# Fitting a minibinder to a bacterial receiver domain

The starting design is an 85-residue helical minibinder that lays its second and third helices against the target, a response regulator receiver domain-containing protein from Tranquillimonas alkanivorans.

Target sequence: MGICRSVVIVEDNVLIALDLADHCEELGLHVMAVAHSAAQARERFAGLRPDAVLSDLELGAGPDGADAVRELRAELPEIRVVFITAATRRASLERMMALRPDAVLRKPVRRAELAEALGVTLLRPSR

Starting binder: SEEERRELERKIAEARRLLRELERRIDEAGGEGEPQMRIFAREMRRHIENVRRELERADDDEEVREVAQKARRLMILLEAFFLPQ

Co-folded model of the target and the binder:
């Protein structure tokens, strides 16, 4: 099993994206890119080889987080997938689970939960 | 190295410029803009100031590179949500 050192984030809520990036920094992870939509993810993640993707399922109008992750997994079959979700409809959860994510976390996301989902040892206590 | 430090200082200045542009757009929206963008701008300002202080305290190249990673993260966030318009 590889050590997770780098991530990309798919999230359309600016404050949640900031919070996730802060958690990643505190865990010693490199945030390679952030995208607010599946289309932006296609553009910004092209050619990158992150160890993990953190994705919201709901991305507003258009393709959702499951679409973004599906495209990324086609290029990176071994990428670790962590979905971050609020309460969502059953059909949306089924689409998400069909991608066999490594973890599903509920909003709001705590640093310790993210560390566990990514297989990362906490290096900085407190918070 | 001095060159790495100067390049990082230029990156921090660029982040501050982008943040000021974001703040101008929020103000031009007349207070009816996204409340989340106001909170984001405030948090980004705090993060940029922290990065600047960490650079001032950095004693070796490893510490400068650590600060550079933090600055790059802030730029990634600003670009993701500042562009498109």
């Amino acid at each position: 099993m590889g050590i997770c050192r780098s991530v990309v984030i798919v999230e359309d809520n600016v404050l949640i994206a900031l919070d996730l990036a802060d958690h990643c920094e505190e865990l010693g992870l490199h945030v390679m890119a952030v995208a607010h939509s599946a289309a932006q993810a296609r553009e910004r993640f092209a050619g990158l080889r992150p160890d993990a993707v953190l994705s919201d399922l709901e991305l507003g109008a258009g393709p959702d987080g499951a679409d973004a992750v599906r495209e990324l997994r086609a290029e990176l079959p071994e990428i670790r997938v962590v979905f971050i979700t609020a309460a969502t409809r059953r059909a949306s959860l089924e689409r998400m689970m069909a991608l066999r994510p490594d973890a599903v976390l509920r909003k709001p996301v705590r640093r310790a939960e993210l560390a566990e989902a990514l297989g990362v040892t906490l290096l900085r206590p407190s918070r | 190295s001095e060159e790495e430090r100067r390049e990082l200082e230029r990156k921090i200045a660029e982040a501050r410029r982008l943040l000021r542009e974001l703040e101008r757009r929020i103000d031009e929206a007349g207070g009816e803009g996204e409340p989340q963008m106001r909170i984001f701008a405030r948090e980004m300002r705090r993060h940029i100031e922290n990065v600047r202080r960490e650079l001032e305290r950095a004693d070796d190249d490893e510490e400068v590179r650590e600060v550079a990673q933090k600055a790059r993260r802030l730029m990634i966030l600003l670009e993701a949500f500042f562009l498109p318009q």

The binder's F40, L77 and F81 cover a nonpolar patch around the target's V14, A17, L18 and A21. Beside it, the binder's H47, K70 and R73 meet an acidic edge formed by the target's D22 and E25. All structures here, and all verdicts on whether a mutation helps, harms or preserves binding, come from computation rather than measurement.

Mutations always refer to the binder. Each trial is made on the running best and compared with it, and is carried forward only if it comes out ahead.

## The helical face and its margins

What does G33D do to a loop position with no steady target contact? The prediction comes out about level. The aspartate also stays clear of the target, which probably explains the indifference.

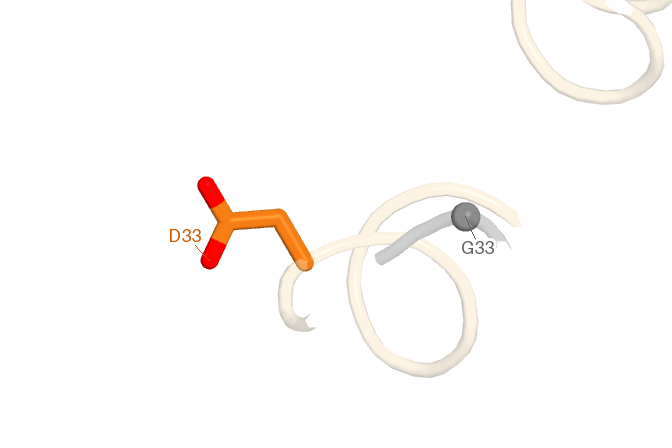
G33D, with no target residue near enough to draw; close-ups show old side chains in gray, new ones in orange and target residues in blue. In every panel, a dashed line is a polar contact in that particular model; a bond that most other predictions lack is treated as absent in the text.

How do I76K and F81K fare? I76 rests on the target's A33 and V34, and F81 on its D12, N13, V14, A17 and H36. The pair falls far behind in the prediction, with no reliable pose. Burying charges on largely nonpolar surfaces is probably costly, though either lysine could be responsible.

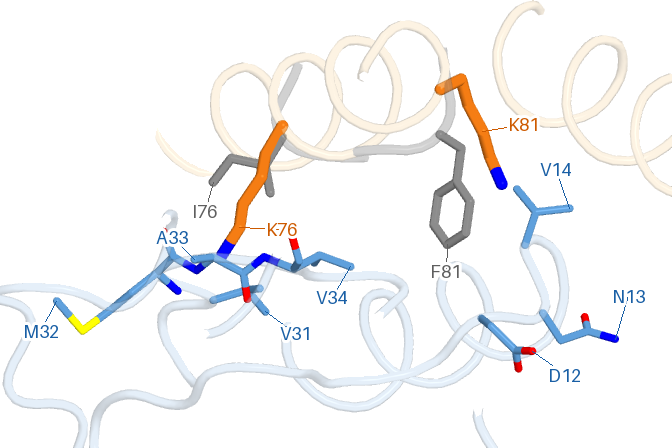
I76K and F81K near the target's D12 to V14 and V31 to V34.

What happens with E79M, where the glutamate's backbone hydrogen-bonds to the target's R44? It comes out behind in the prediction, and its placement is uncertain. Methionine has the same backbone, so that contact does not explain the result; losing a negative charge near the arginine might.

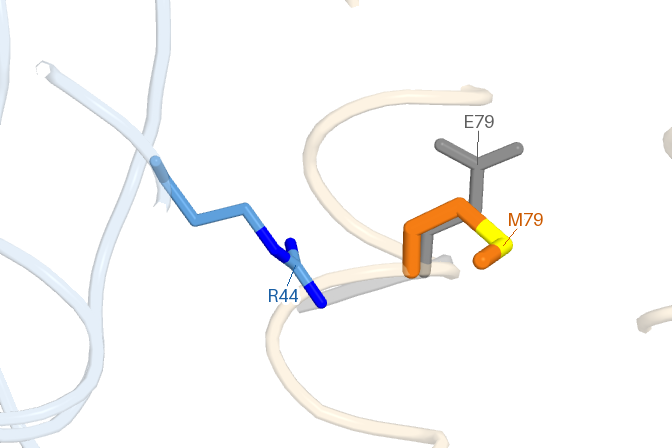
E79M beside the target's R44.

What about F40Y, H47I and K70N together? F40 covers the target's V14 and L18, H47 touches its L18 and hydrogen-bonds to D22, and K70 pairs with its E25. The prediction puts this variant far behind, without a dependable pose. Weaker pairing with the acidic edge and a hydroxyl on the nonpolar patch are both plausible causes.

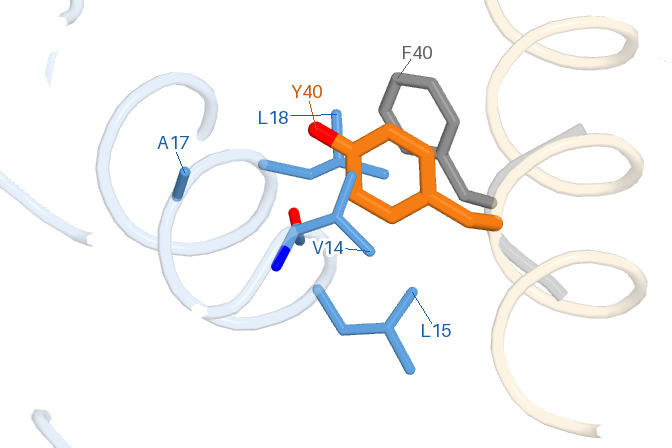
F40Y near the target's V14, L15, A17 and L18.

How does the binder respond to I76T and F82Y? I76 lies on the target's A33 and V34, while F82, in the tail, has no steady contact. This pair comes out far ahead in the prediction and becomes the running best. The pose shifts: T76 meets the target's E25 and V31, and Y82 packs against and hydrogen-bonds to its H36, with a backbone bond to R44. The binder's Q36 trades the target's N13 for the backbone of D12 and V14. The new hydrogen bonds may anchor the binder, but this trial cannot divide the credit.

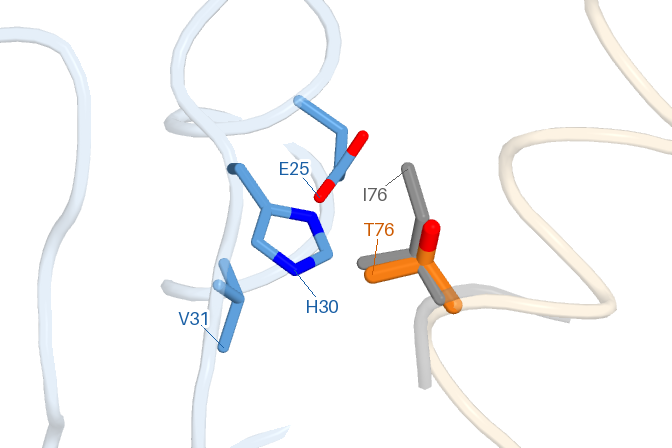
I76T beside the target's E25, H30 and V31.

## The nonpolar patch and its rim

What follows from F81T, now that the ring sits among the target's V14, A17, L18, A21 and V34? The mutant lands far behind in the prediction and finds no convincing pose. Threonine is probably too small and polar to cover this patch.

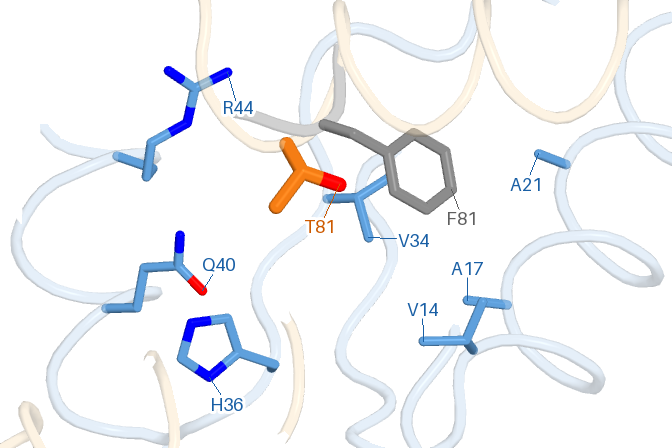
F81T with the target's V14, A17, A21, V34 and H36.

And F81Y, which adds a hydroxyl to the ring on that same patch? It too is far behind in the prediction, with no trustworthy placement. The hydroxyl may be crowded or buried without a partner.

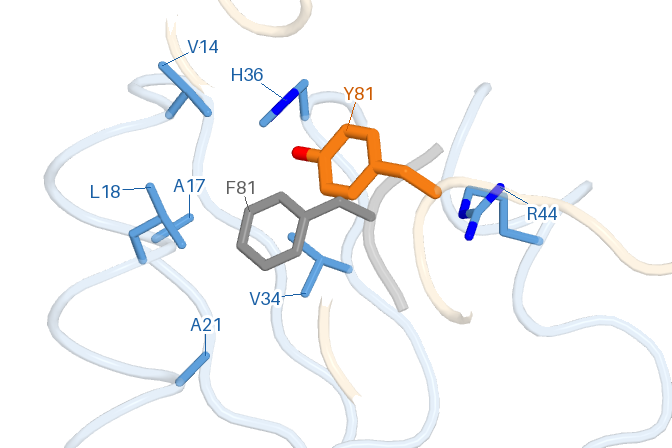
F81Y with the target's V14, A17, L18, A21 and V34.

Where do E43F, R73N and L77I lead? E43 and L77 both touch the target's L18, and R73 lies against its E25 and E26. The prediction leaves the trio far behind, with no settled pose. Altered packing around the leucine or lost charge beside the acids could contribute, but the effects cannot be separated.

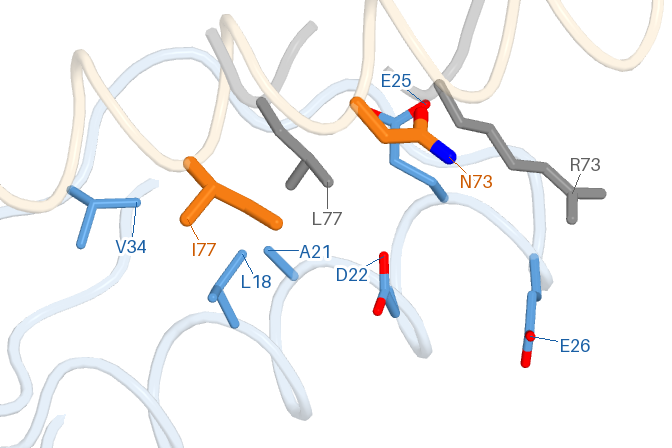
R73N and L77I near the target's L18, A21, D22, E25 and E26.

What does Q36R do, given that the glutamine touches the target's V14 and hydrogen-bonds to the backbone of its D12 and V14? It comes out far behind in the prediction. The pose moves, and R36 lies on the target's N13 and L15 without those bonds. Arginine is probably too long to reproduce the glutamine's fit.

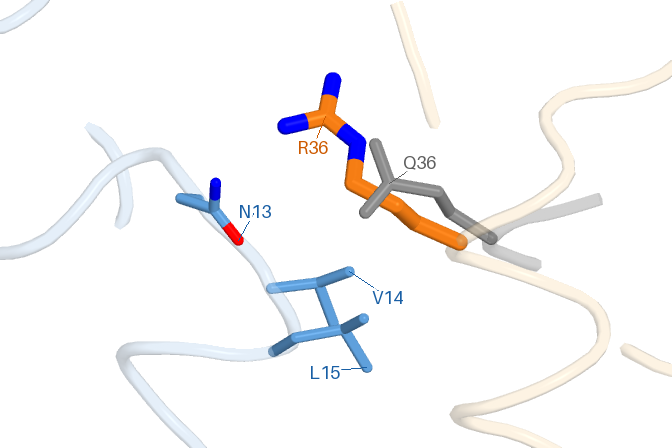
Q36R beside the target's N13, V14 and L15.

How do R73W, A80V and L83A fare? R73 touches the target's E25 and E26, A80 sits on its A33 and bonds backbone to backbone with V34, and the backbones of A80 and L83 both bond to the target's R44. In the prediction the variant drops far behind, its pose unresolved. Added bulk at 73 or 80 may obstruct the close approach, though no mutation is tested alone.

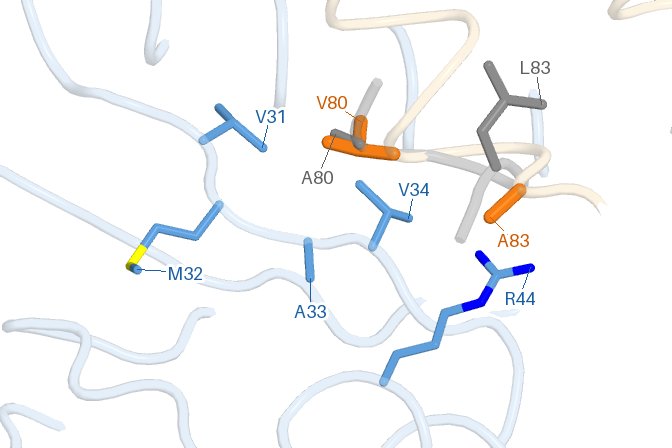
A80V and L83A near the target's V31 to V34 and R44.

What of I39L and Q85L? I39 packs against the target's V14 and L15, while Q85 only grazes its M32, A33, R44 and L48. The pair finishes far behind in the prediction, with no reliable placement. The contacts offer little explanation for so large a loss.

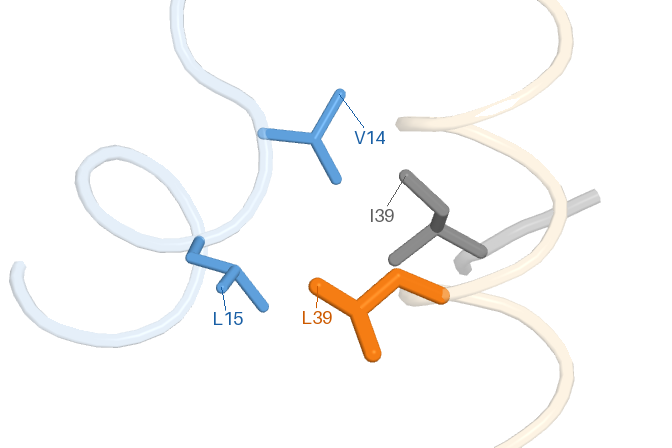
I39L beside the target's V14 and L15.

What happens when F81M puts a flexible chain on the target's V14, A17, L18, A21 and V34? The prediction places it far behind and yields no firm pose. With the threonine and tyrosine results, this suggests that the patch favors a broad, rigid, nonpolar side chain.

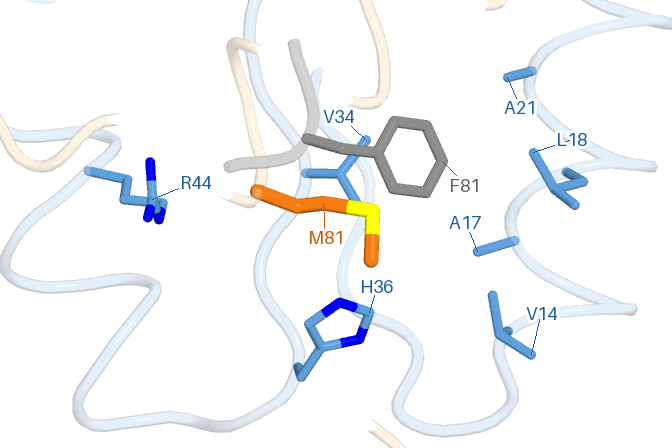
F81M with the target's V14, A17, L18, A21 and V34.

## The tail and helix 2

How do A80Q, Y82Q and L83E work out? A80 lies against the target's A33 and V34, Y82 engages its H36, and all three backbones bond to its R44. The variant trails far behind in the prediction, with no dependable pose. Crowding at 80 or loss of the ring at 82 could be responsible.

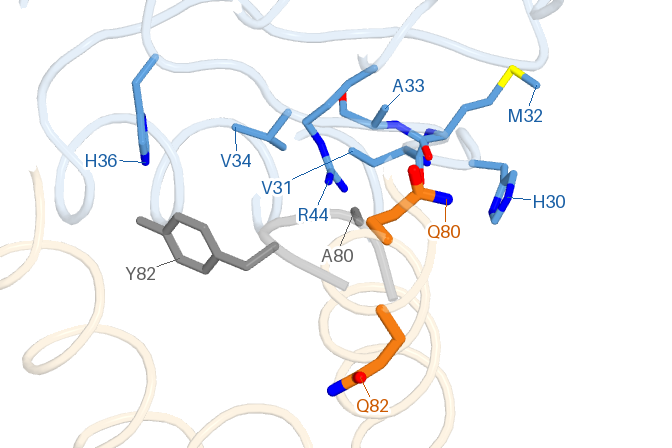
A80Q and Y82Q near the target's A33, V34, H36 and R44.

What comes of F40Y, E43K and L83I? F40 covers the target's V14 and L18, E43 touches its L18, and L83's backbone bonds to its R44. This set also ends far behind in the prediction, without a clear pose. Both trials containing F40Y do poorly, which casts suspicion on the hydroxyl without isolating it.

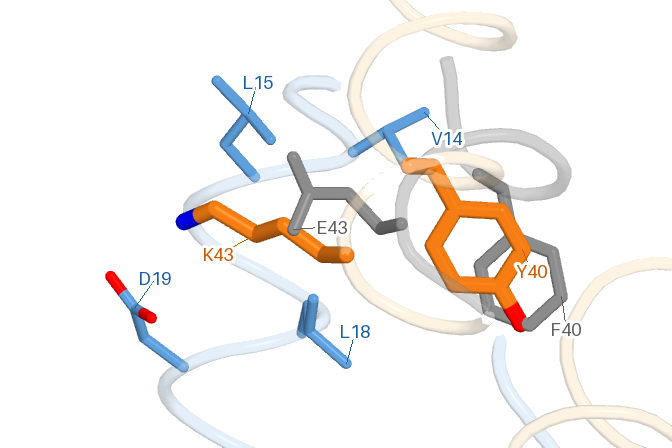
F40Y and E43K near the target's V14, L15, L18 and D19.

What does H47R change, given that H47 has no steady contact in the running best? It comes out ahead in the prediction and is carried forward. R47 forms a salt bridge with the target's D22, probably because arginine has the reach and dependable positive charge that histidine lacks.

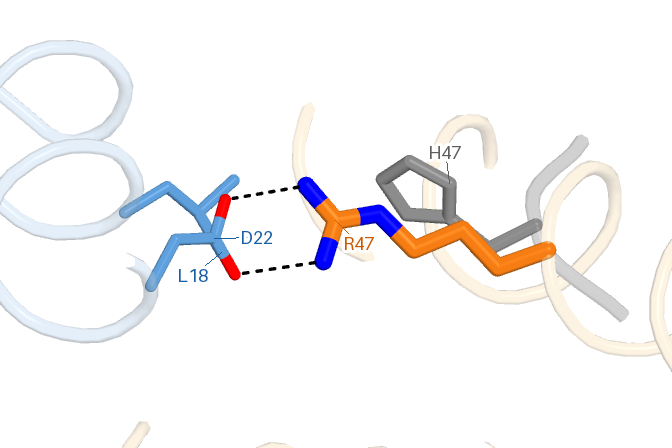
H47R with the target's L18 and D22.

What about Y82F, where the tyrosine touches and hydrogen-bonds to the target's H36? The prediction sends it far behind. F82 merely brushes the target's R44, and the binder's Q36 loses its bond to the backbone of the target's D12. This single change suggests that the hydroxyl holds the tail in this pose and contributed to the earlier gain with I76T.

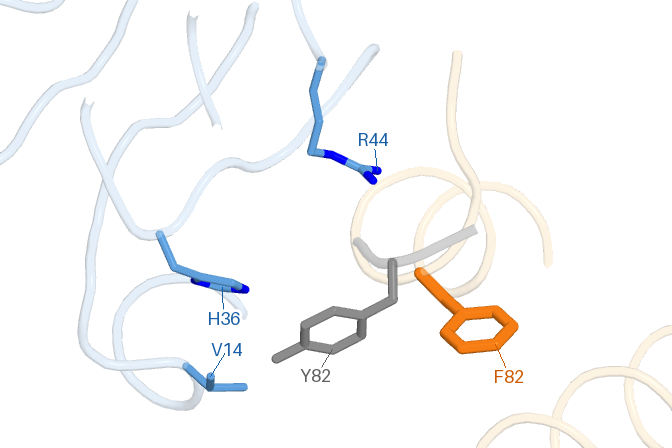
Y82F near the target's V14, H36 and R44.

## Across the patch and the acidic edge

How do E43R and F81W compare? E43 only skims the target's L18, while F81 covers its V14, A17, L18, A21 and V34. The pair comes out behind in the prediction. R43 makes only glancing contacts, W81 lies on the target's N13, V14, A17 and H36, and the binder's Q36 loses its bonds to the target's backbone as the pose shifts. The larger ring may fit less well, but the arginine could share responsibility.

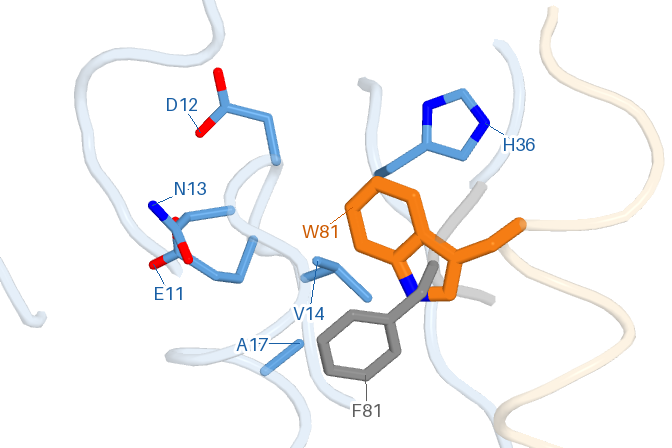
F81W near the target's N13, V14, A17 and H36.

What results from F40S, R73K and L83Y? F40 rests on the target's V14, R73 on its E25 and E26, and L83's backbone bonds to its R44. The prediction has them far behind. In a shifted pose, K73 gains salt bridges to the target's D22 and E25, but S40 and Y83 hardly touch the target. The new charge pairs apparently cannot offset the losses elsewhere.

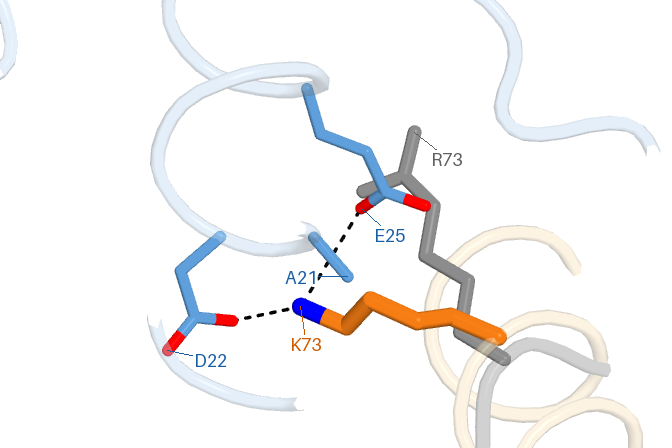
R73K with the target's A21, D22 and E25.

And V67A, R73V and T76I? V67 has no steady contact, R73 touches the target's E25 and E26, and T76 its E25 and V31. Together they come out ahead in the prediction and are kept. The pose shifts, with A67 still off the target, V73 against its E25 and I76 spread along its V31 to V34. The binder's Q36 returns to the target's N13. Broader nonpolar packing may explain the gain, though no single mutation can claim it.

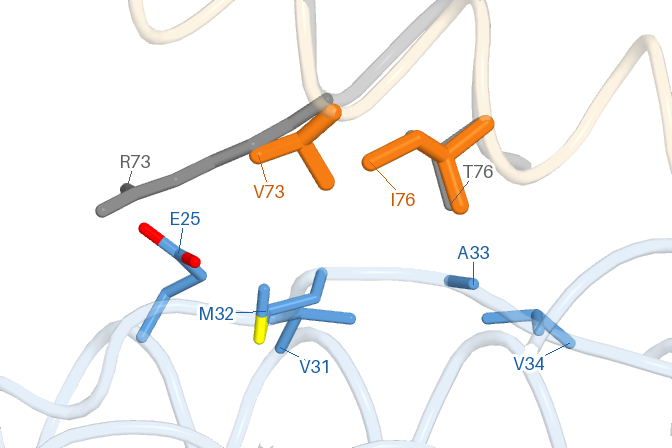
R73V and T76I with the target's E25 and V31 to V34.

## What this target wants from a binder

The best design overall carries H47R, V67A, R73V and F82Y, with position 76 back at isoleucine. It comes out far ahead of the start in the prediction, with a confidently modelled interface.

Final binder: SEEERRELERKIAEARRLLRELERRIDEAGGEGEPQMRIFAREMRRRIENVRRELERADDDEEVREAAQKARVLMILLEAFYLPQ

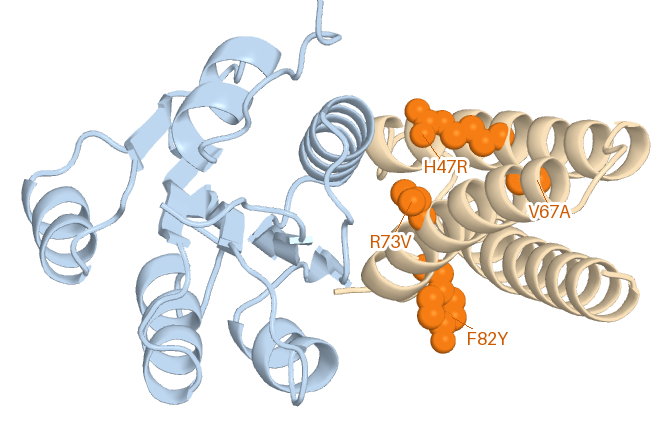
The final complex, with the target pale blue, the binder pale orange and side chains that differ from the start as orange spheres.

The predictions favor nonpolar cover for the target's V14, A17, L18 and A21, supplied by the binder's M37, F40, M44, L77 and especially F81. The binder's I76 and small A80 fit along the target's V31 to V34.

At the rim, they favor glutamine at binder position 36, glutamate at 79 and arginine at 47, facing the target's D22. In the final model, the binder's Q69 and R72 engage the target's E25, so position 73 need not be charged. Tyrosine at 82 is favored over phenylalanine in the earlier pose, although it is not among the final model's main contacts.

The predictions argue against replacing F81 with a smaller, more polar or more flexible residue, and against arginine at 36 or methionine at 79. More tentatively, since these changes came in groups, they discourage bulk at 80 and polar replacements at 40.